# Substitutions in a nanobody designed against 7,8-dihydroneopterin aldolase

Target, 7,8-dihydroneopterin aldolase: MIVKQSKILLNNLRFHAFHGVLPQERVVGNDYVVSLDIACDLAKAMQSDDVGDTLNYAEVYQVVAAEMNEPCNLLEFLAGRMGSRLLETFPQIDELTLRIVKHNPPMGADCDGAGVEVHLINDKTELQTSVLS

Starting nanobody, numbered sequentially along the chain: QVQLQESGGGLVQAGGSLRLSCTTSGFTDRIIADSWFRQAPGEEREFVGAIDWSDGTTDYADSVKGRFTISRDNAKNTFYLQMNSLKTEDTAVYYCARAGIDSEGKRKLVWGQGTQVTVSS

Predicted structure:
């Protein structure tokens, strides 16, 4: 048997957090839903039944929770920071789809939420430090 | 531990003005924003407005925008709510609150005791 594709899913993680540019958002906060679709090789764990051979989604959750506990102005920045931390912490991740939705945003619209979704590829290449200017 | 005390509430006719004060004392490790809330009888406490500590940016609930103004006097450890063009629906207990982060990095919202504002027709 050959595993062509495998993923770990964390669906609709719920948080109350204080991201945003408005003082109301910083004082009252908003409800957020975070979802992850994590492409990684699960073939070894499928054979061994050993938690050490898989990506531990409880540890993934802890990284997500820590990022949600550190307020920032933009969901785009949060998605980039969270994505970078996840790929750095878990090198076995090949690809990551990350969706962050702010529910009931203070924008005057009657909507369930507004958010960002990013699809990240772990290129695993060492970038030149001179790229930073 | 920071403590907040409101003053300046009272009875005012519709169309009138009133200025509330919130005097702060004690210590907050890192201040995020100072704010006003209100609660009418039988209703949930609602956000009125806030002023960001670092840059002075203000934000208001839609129901008071253009009529209410928040300001701050750091030398007196006091912030204010100037209420103009008051309506009977502005009748409530008004609370000041400070959002801050304690020494353990935990977010805290500390409340005053409230001051009654009554707007008569």
């Amino acid at each position: 048997m050959i595993v062509k594709q495998s993923k770990i899913l964390l669906n609709n993680l719920r948080f109350h957090a204080f991201h945003g540019v408005l003082p109301q958002e910083r004082v009252v906060g908003n409800d957020y839903v975070v979802s992850l679709d994590i492409a990684c090789d699960l073939a070894k764990a499928m054979q061994s039944d050993d938690v050490g051979d898989t990506l531990n989604y409880a540890e993934v959750y802890q990284v997500v929770a820590a990022e949600m506990n550190e307020p920032c102005n933009l969901l785009e920045f949060l998605a980039g920071r969270m994505g970078s931390r996840l790929l750095e912490t878990f090198p076995q991740i090949d690809e990551l789809t990350l969706r962050i939705v702010k529910h009931n945003p203070p924008m005057g619209a009657d909507c369930d939420g507004a958010g960002v979704e990013v699809h990240l590829i772990n290129d695993k290449t060492e970038l030149q430090t001179s790229v930073l200017s | 531990q920071v403590q907040l005390q409101e003053s300046g509430g009272g009875l005012v006719q519709a169309g009138g003005s009133l200025r509330l004060s919130c005097t702060t004392s004690g210590f907050t490790d890192r201040i995020i924003a100072d704010s006003w809330f209100r609660q009418a009888p039988g209703e949930e406490r609602e956000f009125v407005g806030a002023i960001d500590w670092s840059d002075g940016t203000t934000d208001y609930a839609d129901s008071v925008k253009g009529r209410f103004t928040i300001s701050r006097d750091n030398a007196k450890n006091t912030f204010y709510l100037q209420m103009n063009s008051l309506k009977t629906e502005d009748t409530a207990v008004y609370y000041c609150a400070r959002a801050g982060i304690d020494s353990e990095g935990k977010r805290k919202l500390v409340w005053g005791q409230g001051t009654q504002v009554t707007v008569s027709s």

All structures and effects on binding were computed from models of the complex, and none was measured.

## CDR3 and CDR2 around target Arg26

Trial 1 introduced R107Y in CDR3, where the arginine had rested against target Phe18 and hydrogen-bonded to the backbone of target Arg26. The substitution was predicted to improve binding, and the variant became the working design. Tyr107 kept both interactions and added a main-chain hydrogen bond with target Asn69. Binder Phe47 gained contact with target Val27, and binder Ile101 with target Pro71, although binder Asp52 lost its salt bridge to target Arg26. The aromatic ring may have seated the loop better.

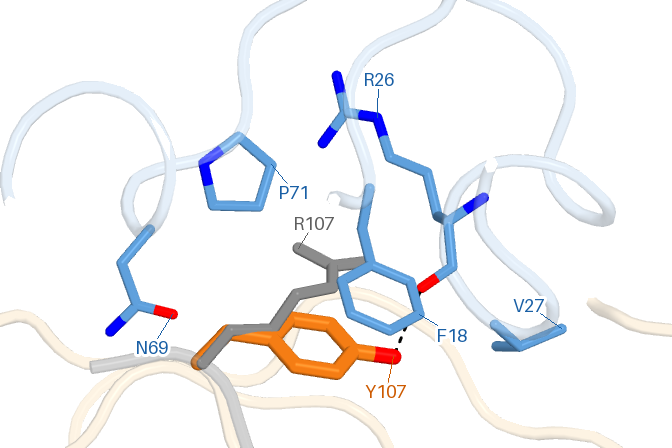
R107Y near target Phe18, Arg26, Asn69 and Pro71, with the old binder laid onto the new pose (old side chain gray, new one orange, target residues blue). Dashes in these pictures mark polar contacts in a single prediction; the text counts only contacts that most of the models share.

Trial 2 made D52N in CDR2, whose aspartate now only grazed target Pro23. The variant scored above the working design and replaced it. Asn52 lay against target Pro23 and Arg26, hydrogen-bonding to that arginine and to the backbone of target Val21. An amide can donate as well as accept hydrogen bonds, which probably suited this site better than a carboxylate.

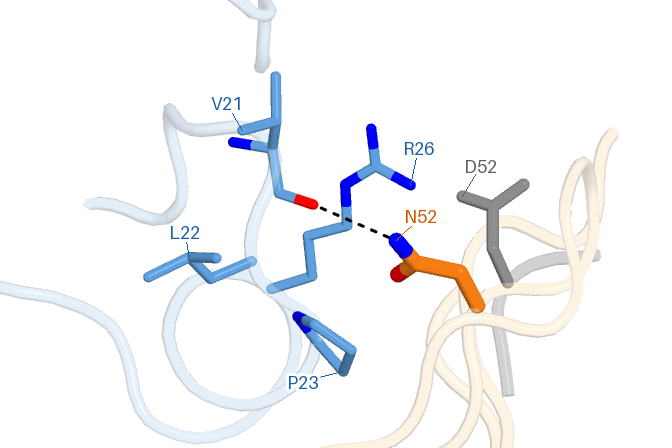
D52N beside target Val21, Leu22, Pro23 and Arg26.

In trial 3, Y107T replaced a tyrosine that by then contacted target Phe18, Arg26 and Pro71, alongside its hydrogen bonds to the target backbone. Predicted affinity was much lower. The complex could not be modelled reliably, plausibly because threonine is too short to cover the same surface.

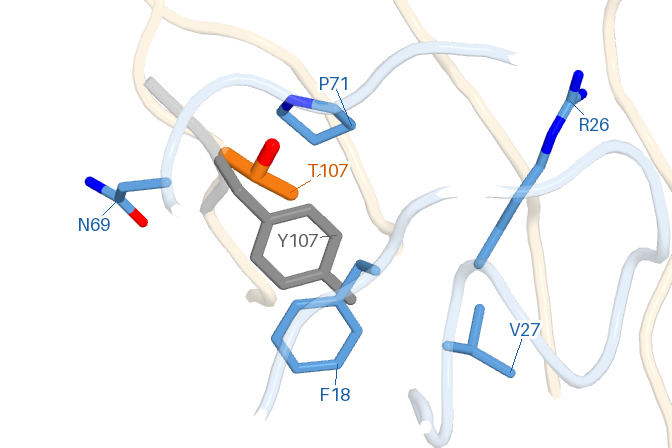
Y107T laid onto the earlier design's pose, with target Phe18, Arg26, Asn69 and Pro71.

Trial 4, N52I+Y107I, changed both the amide that bonded to target Val21 and Arg26 and the ring that met target Phe18. The pair was predicted to be severely damaging, and no dependable binding orientation emerged. Isoleucine offers neither side-chain hydrogen bonds nor an aromatic face, but the effects of the two substitutions could not be separated.

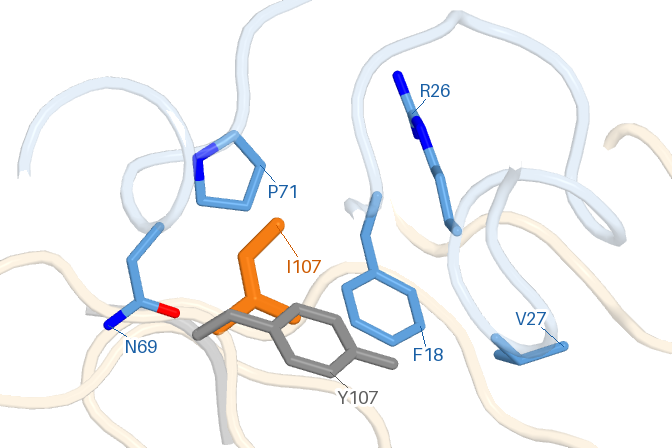
Y107I, from the double variant laid onto the earlier design's pose, with target Phe18, Arg26, Asn69 and Pro71.

## The surface facing target Pro23 to Val28

Trial 5 reversed a CDR2 charge with D59K. The aspartate had touched target Pro23 and Gln24 and hydrogen-bonded to the latter's backbone. This variant scored far below the working design, and its placement on the target was uncertain. Lysine's side chain cannot accept a hydrogen bond, so an anchor was probably lost.

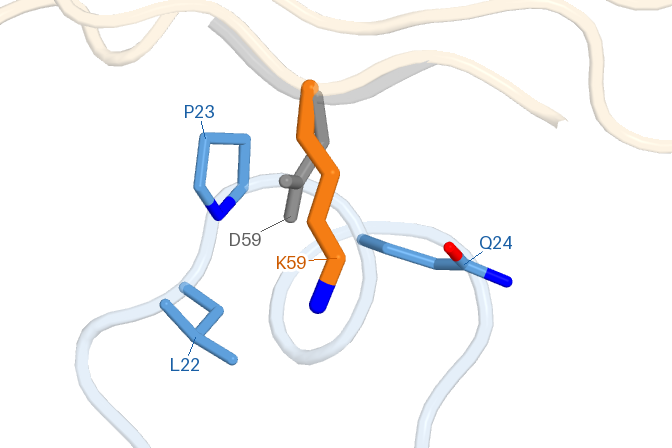
D59K laid onto the earlier design's pose, beside target Leu22, Pro23 and Gln24.

In trial 6, A99V enlarged a CDR3 alanine that lightly brushed target Arg26 and Val27. It was predicted to impair binding greatly. No trustworthy pose was obtained, so crowding by the branched side chain was only a possible explanation.

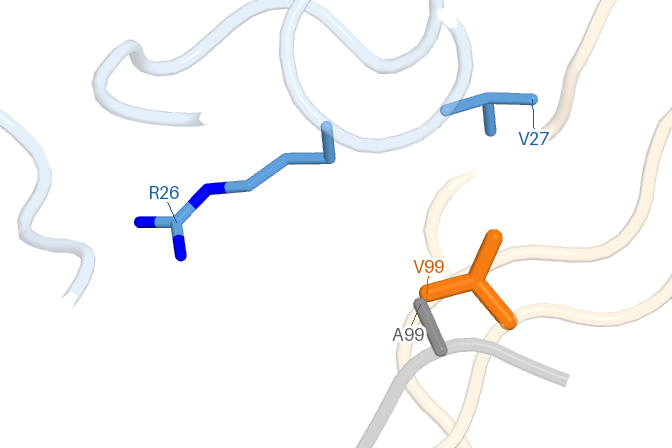
A99V next to target Arg26 and Val27.

Trial 7 placed S35W in CDR1, where serine had sat against target Val27. Predicted affinity fell sharply, and the nanobody could not be positioned with confidence. The indole was probably too bulky for the space between the proteins.

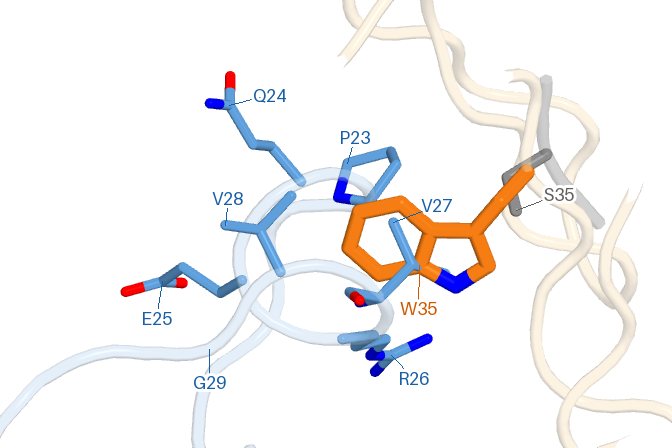
S35W laid onto the earlier design's pose, with target Pro23 through Gly29.

Trial 8 tested T57I at a CDR2 threonine adjoining target Pro23. The substitution was predicted to be tolerated, with about the same standing, and was not kept. Ile57 made the same contact, suggesting that extra hydrophobicity added little here.

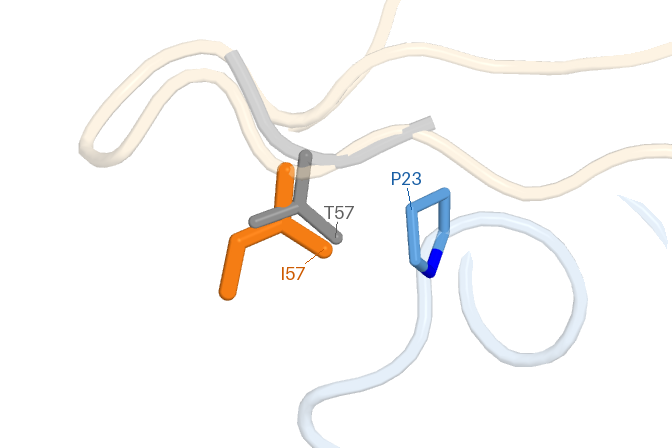
T57I beside target Pro23.

In trial 9, I51L altered a CDR2 residue in marginal contact with target Pro23. The variant scored far below the working design. Leu51 was equally peripheral, but binder Asn52 lost both its packing and its hydrogen bond with target Arg26. The different branching may have shifted the loop and displaced this neighbour.

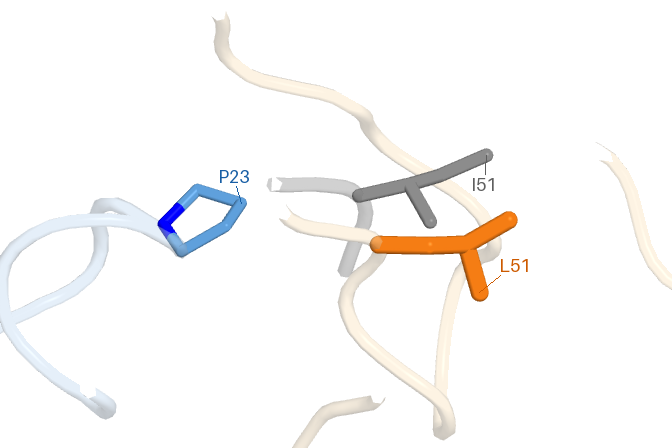
I51L near target Pro23.

## CDR3 beside target Asn69 to Pro71

Trial 10 introduced I101F where isoleucine had leaned on target Pro71. The change was predicted to be strongly damaging. Phe101 scarcely reached the proline, binder Asn52 and Tyr107 no longer packed against target Arg26, and the Asn52 hydrogen bond to that arginine disappeared. A poorly fitting ring seemed to have disturbed the wider interface.

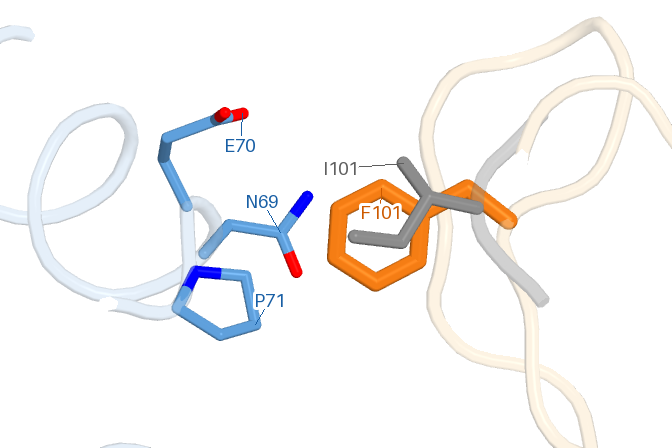
I101F near target Asn69, Glu70 and Pro71, with the old binder laid onto the new pose.

Trial 11, K106L, replaced a lysine that only skimmed target Asn69. Predicted affinity was lower. Leu106 did settle against that asparagine, but the main-chain hydrogen bond between binder Tyr107 and target Asn69 was lost. The added packing apparently did not compensate.

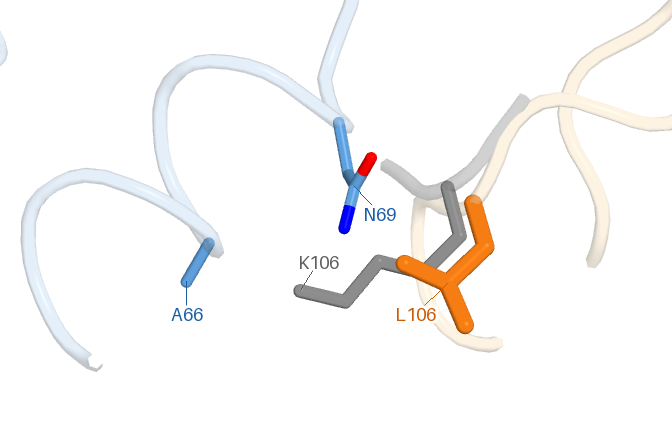
K106L with target Ala66 and Asn69.

In trial 12, G105L added a side chain where glycine had made glancing contact with target Asn69, Glu70 and Pro71. Binding was predicted to be greatly impaired. Leu105 found no consistent partner, binder Tyr107 lost contact with target Pro71, and binder Asn52 disengaged from target Arg26. Glycine may have allowed a loop conformation unfavorable for leucine.

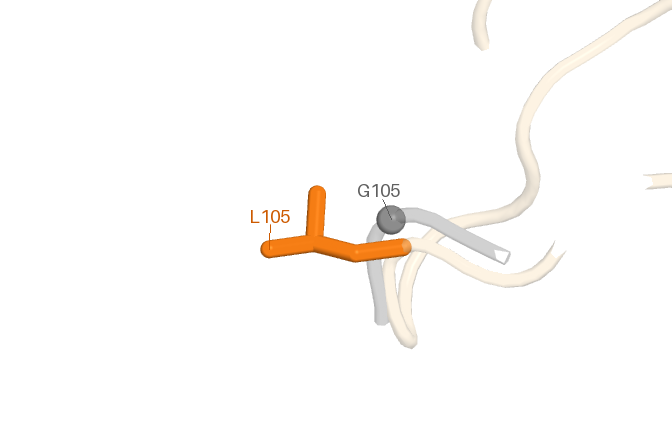
G105L with the old binder laid onto the new pose and no target residue close enough to be drawn.

## The CDR loops around target Pro23, Arg26 and Val27

Trial 13 made D59V, removing the carboxylate that lay by target Pro23 and bonded to the backbone of target Gln24. The variant scored far below the working design and gave no well-defined complex. Since neutral valine fared as poorly as lysine, loss of the aspartate's hydrogen bond was a likelier explanation than positive charge alone.

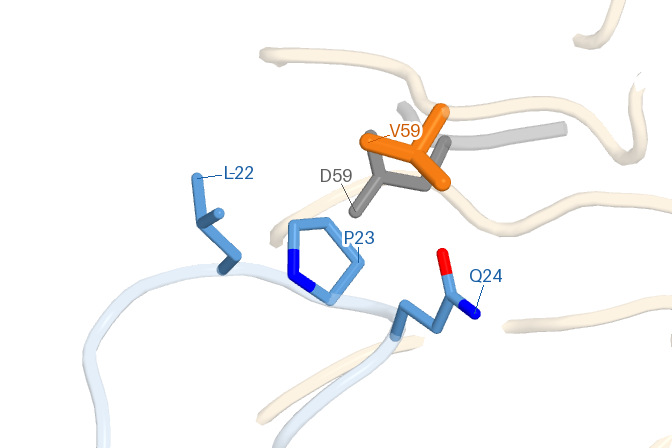
D59V beside target Leu22, Pro23 and Gln24.

Trial 14 combined I32L+S54D. Ile32 in CDR1 had packed against target Arg26, which Ser54 in CDR2 only just reached. The pair was predicted to be advantageous and was carried into the working design. Leu32 retained the arginine contact and extended to target Pro71, while Asp54 formed a salt bridge with target Arg26. Broader packing and charge pairing could each have contributed, as neither substitution was tested alone.

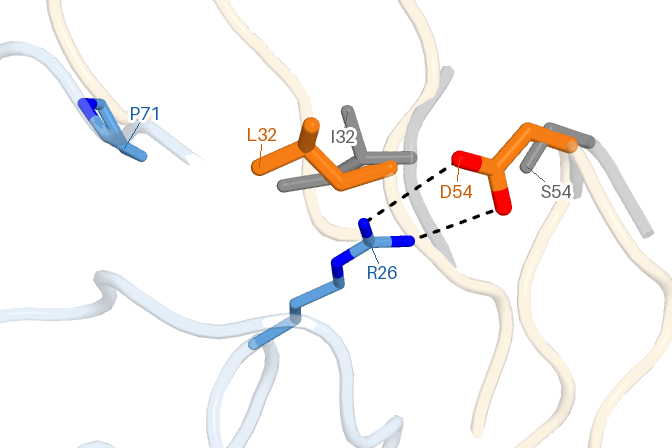
I32L+S54D with target Arg26 and Pro71.

In trial 15, S35D changed the CDR1 serine that contacted target Val27. Predicted affinity was much lower, and the binding geometry was unresolved. Burying a charge against valine was probably costly. Together with S35W, this suggested a need for a small, uncharged residue.

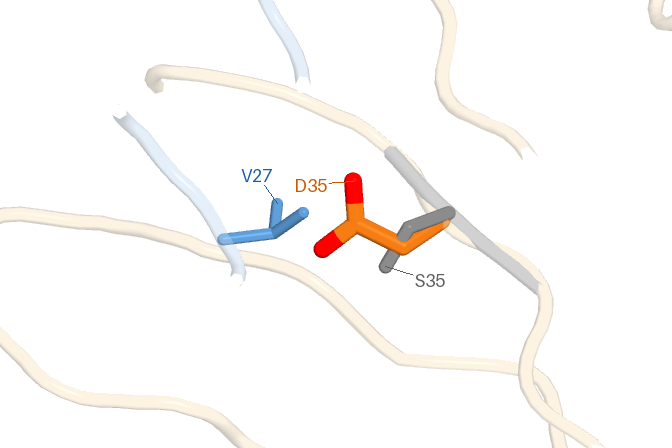
S35D laid onto the earlier design's pose, next to target Val27.

Trial 16 applied T57D to the CDR2 threonine resting on target Pro23. The variant scored about level with the working design and was not adopted. Asp57 preserved the contact, perhaps with its charge left exposed to solvent.

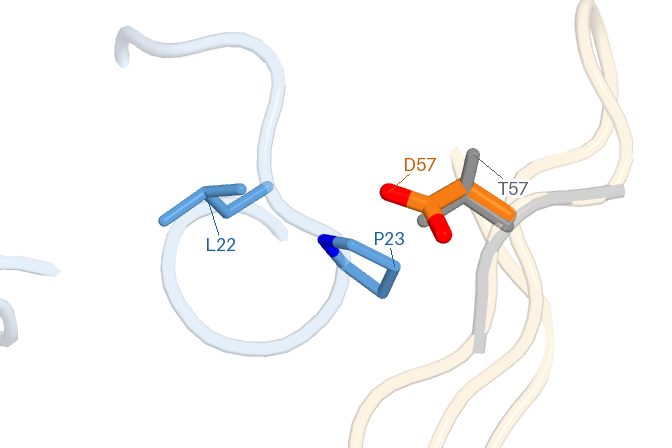
T57D near target Leu22 and Pro23.

Trial 17, T57S+E104T, changed the same threonine beside target Pro23 and a CDR3 glutamate with no persistent target contact. Predicted affinity was essentially unchanged, and the working design was retained. Ser57 made only slight contact with the proline, and Thr104 remained unengaged. Neither position appeared to contribute much.

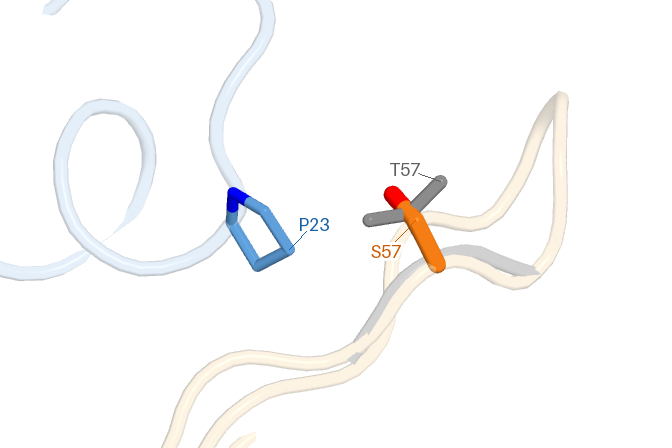
T57S beside target Pro23.

## The interface as a whole

The best design carried I32L+D52N+S54D+R107Y. It scored far above the starting nanobody, and its interface was predicted with confidence.

Final sequence: QVQLQESGGGLVQAGGSLRLSCTTSGFTDRILADSWFRQAPGEEREFVGAINWDDGTTDYADSVKGRFTISRDNAKNTFYLQMNSLKTEDTAVYYCARAGIDSEGKYKLVWGQGTQVTVSS

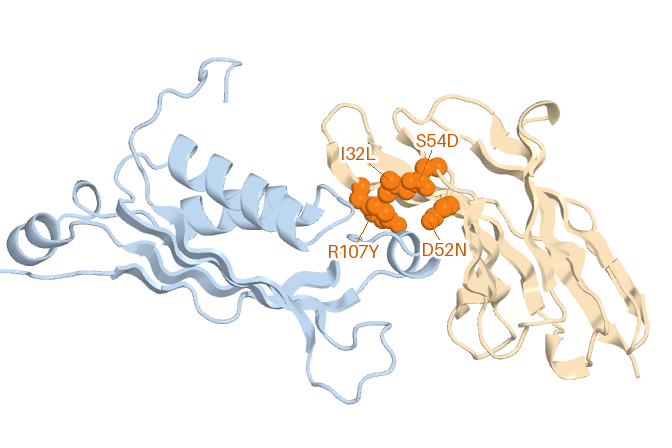
The whole final complex, with the target pale blue, the binder pale orange and side chains that differ from the start as orange spheres.

The predictions favored a binder that surrounded target Arg26 with complementary chemistry: an aromatic ring at binder position 107, a hydrogen-bonding amide at 52, and leucine at 32 paired with aspartate at 54. Hydrogen bonds to the target backbone appeared to hold this arrangement, linking binder Asn52 to target Val21, binder Asp59 to target Gln24, and binder Tyr107 to target Arg26 and Asn69. Framework Phe37 and Phe47, which were never varied, covered target Val27 and Val28, while binder Ile101 met target Pro71.

On the binder, the predictions also favored small, uncharged residues at 35 and 99, glycine at 105, and isoleucine at 51 and 101, whereas position 57 accepted varied chemistry. They argued against removing the ring at 107 or the carboxylate at 59, adding bulk or charge opposite target Val27, and altering loop residues in ways that cost their neighbours a hydrogen bond, even when those residues hardly touched the target themselves.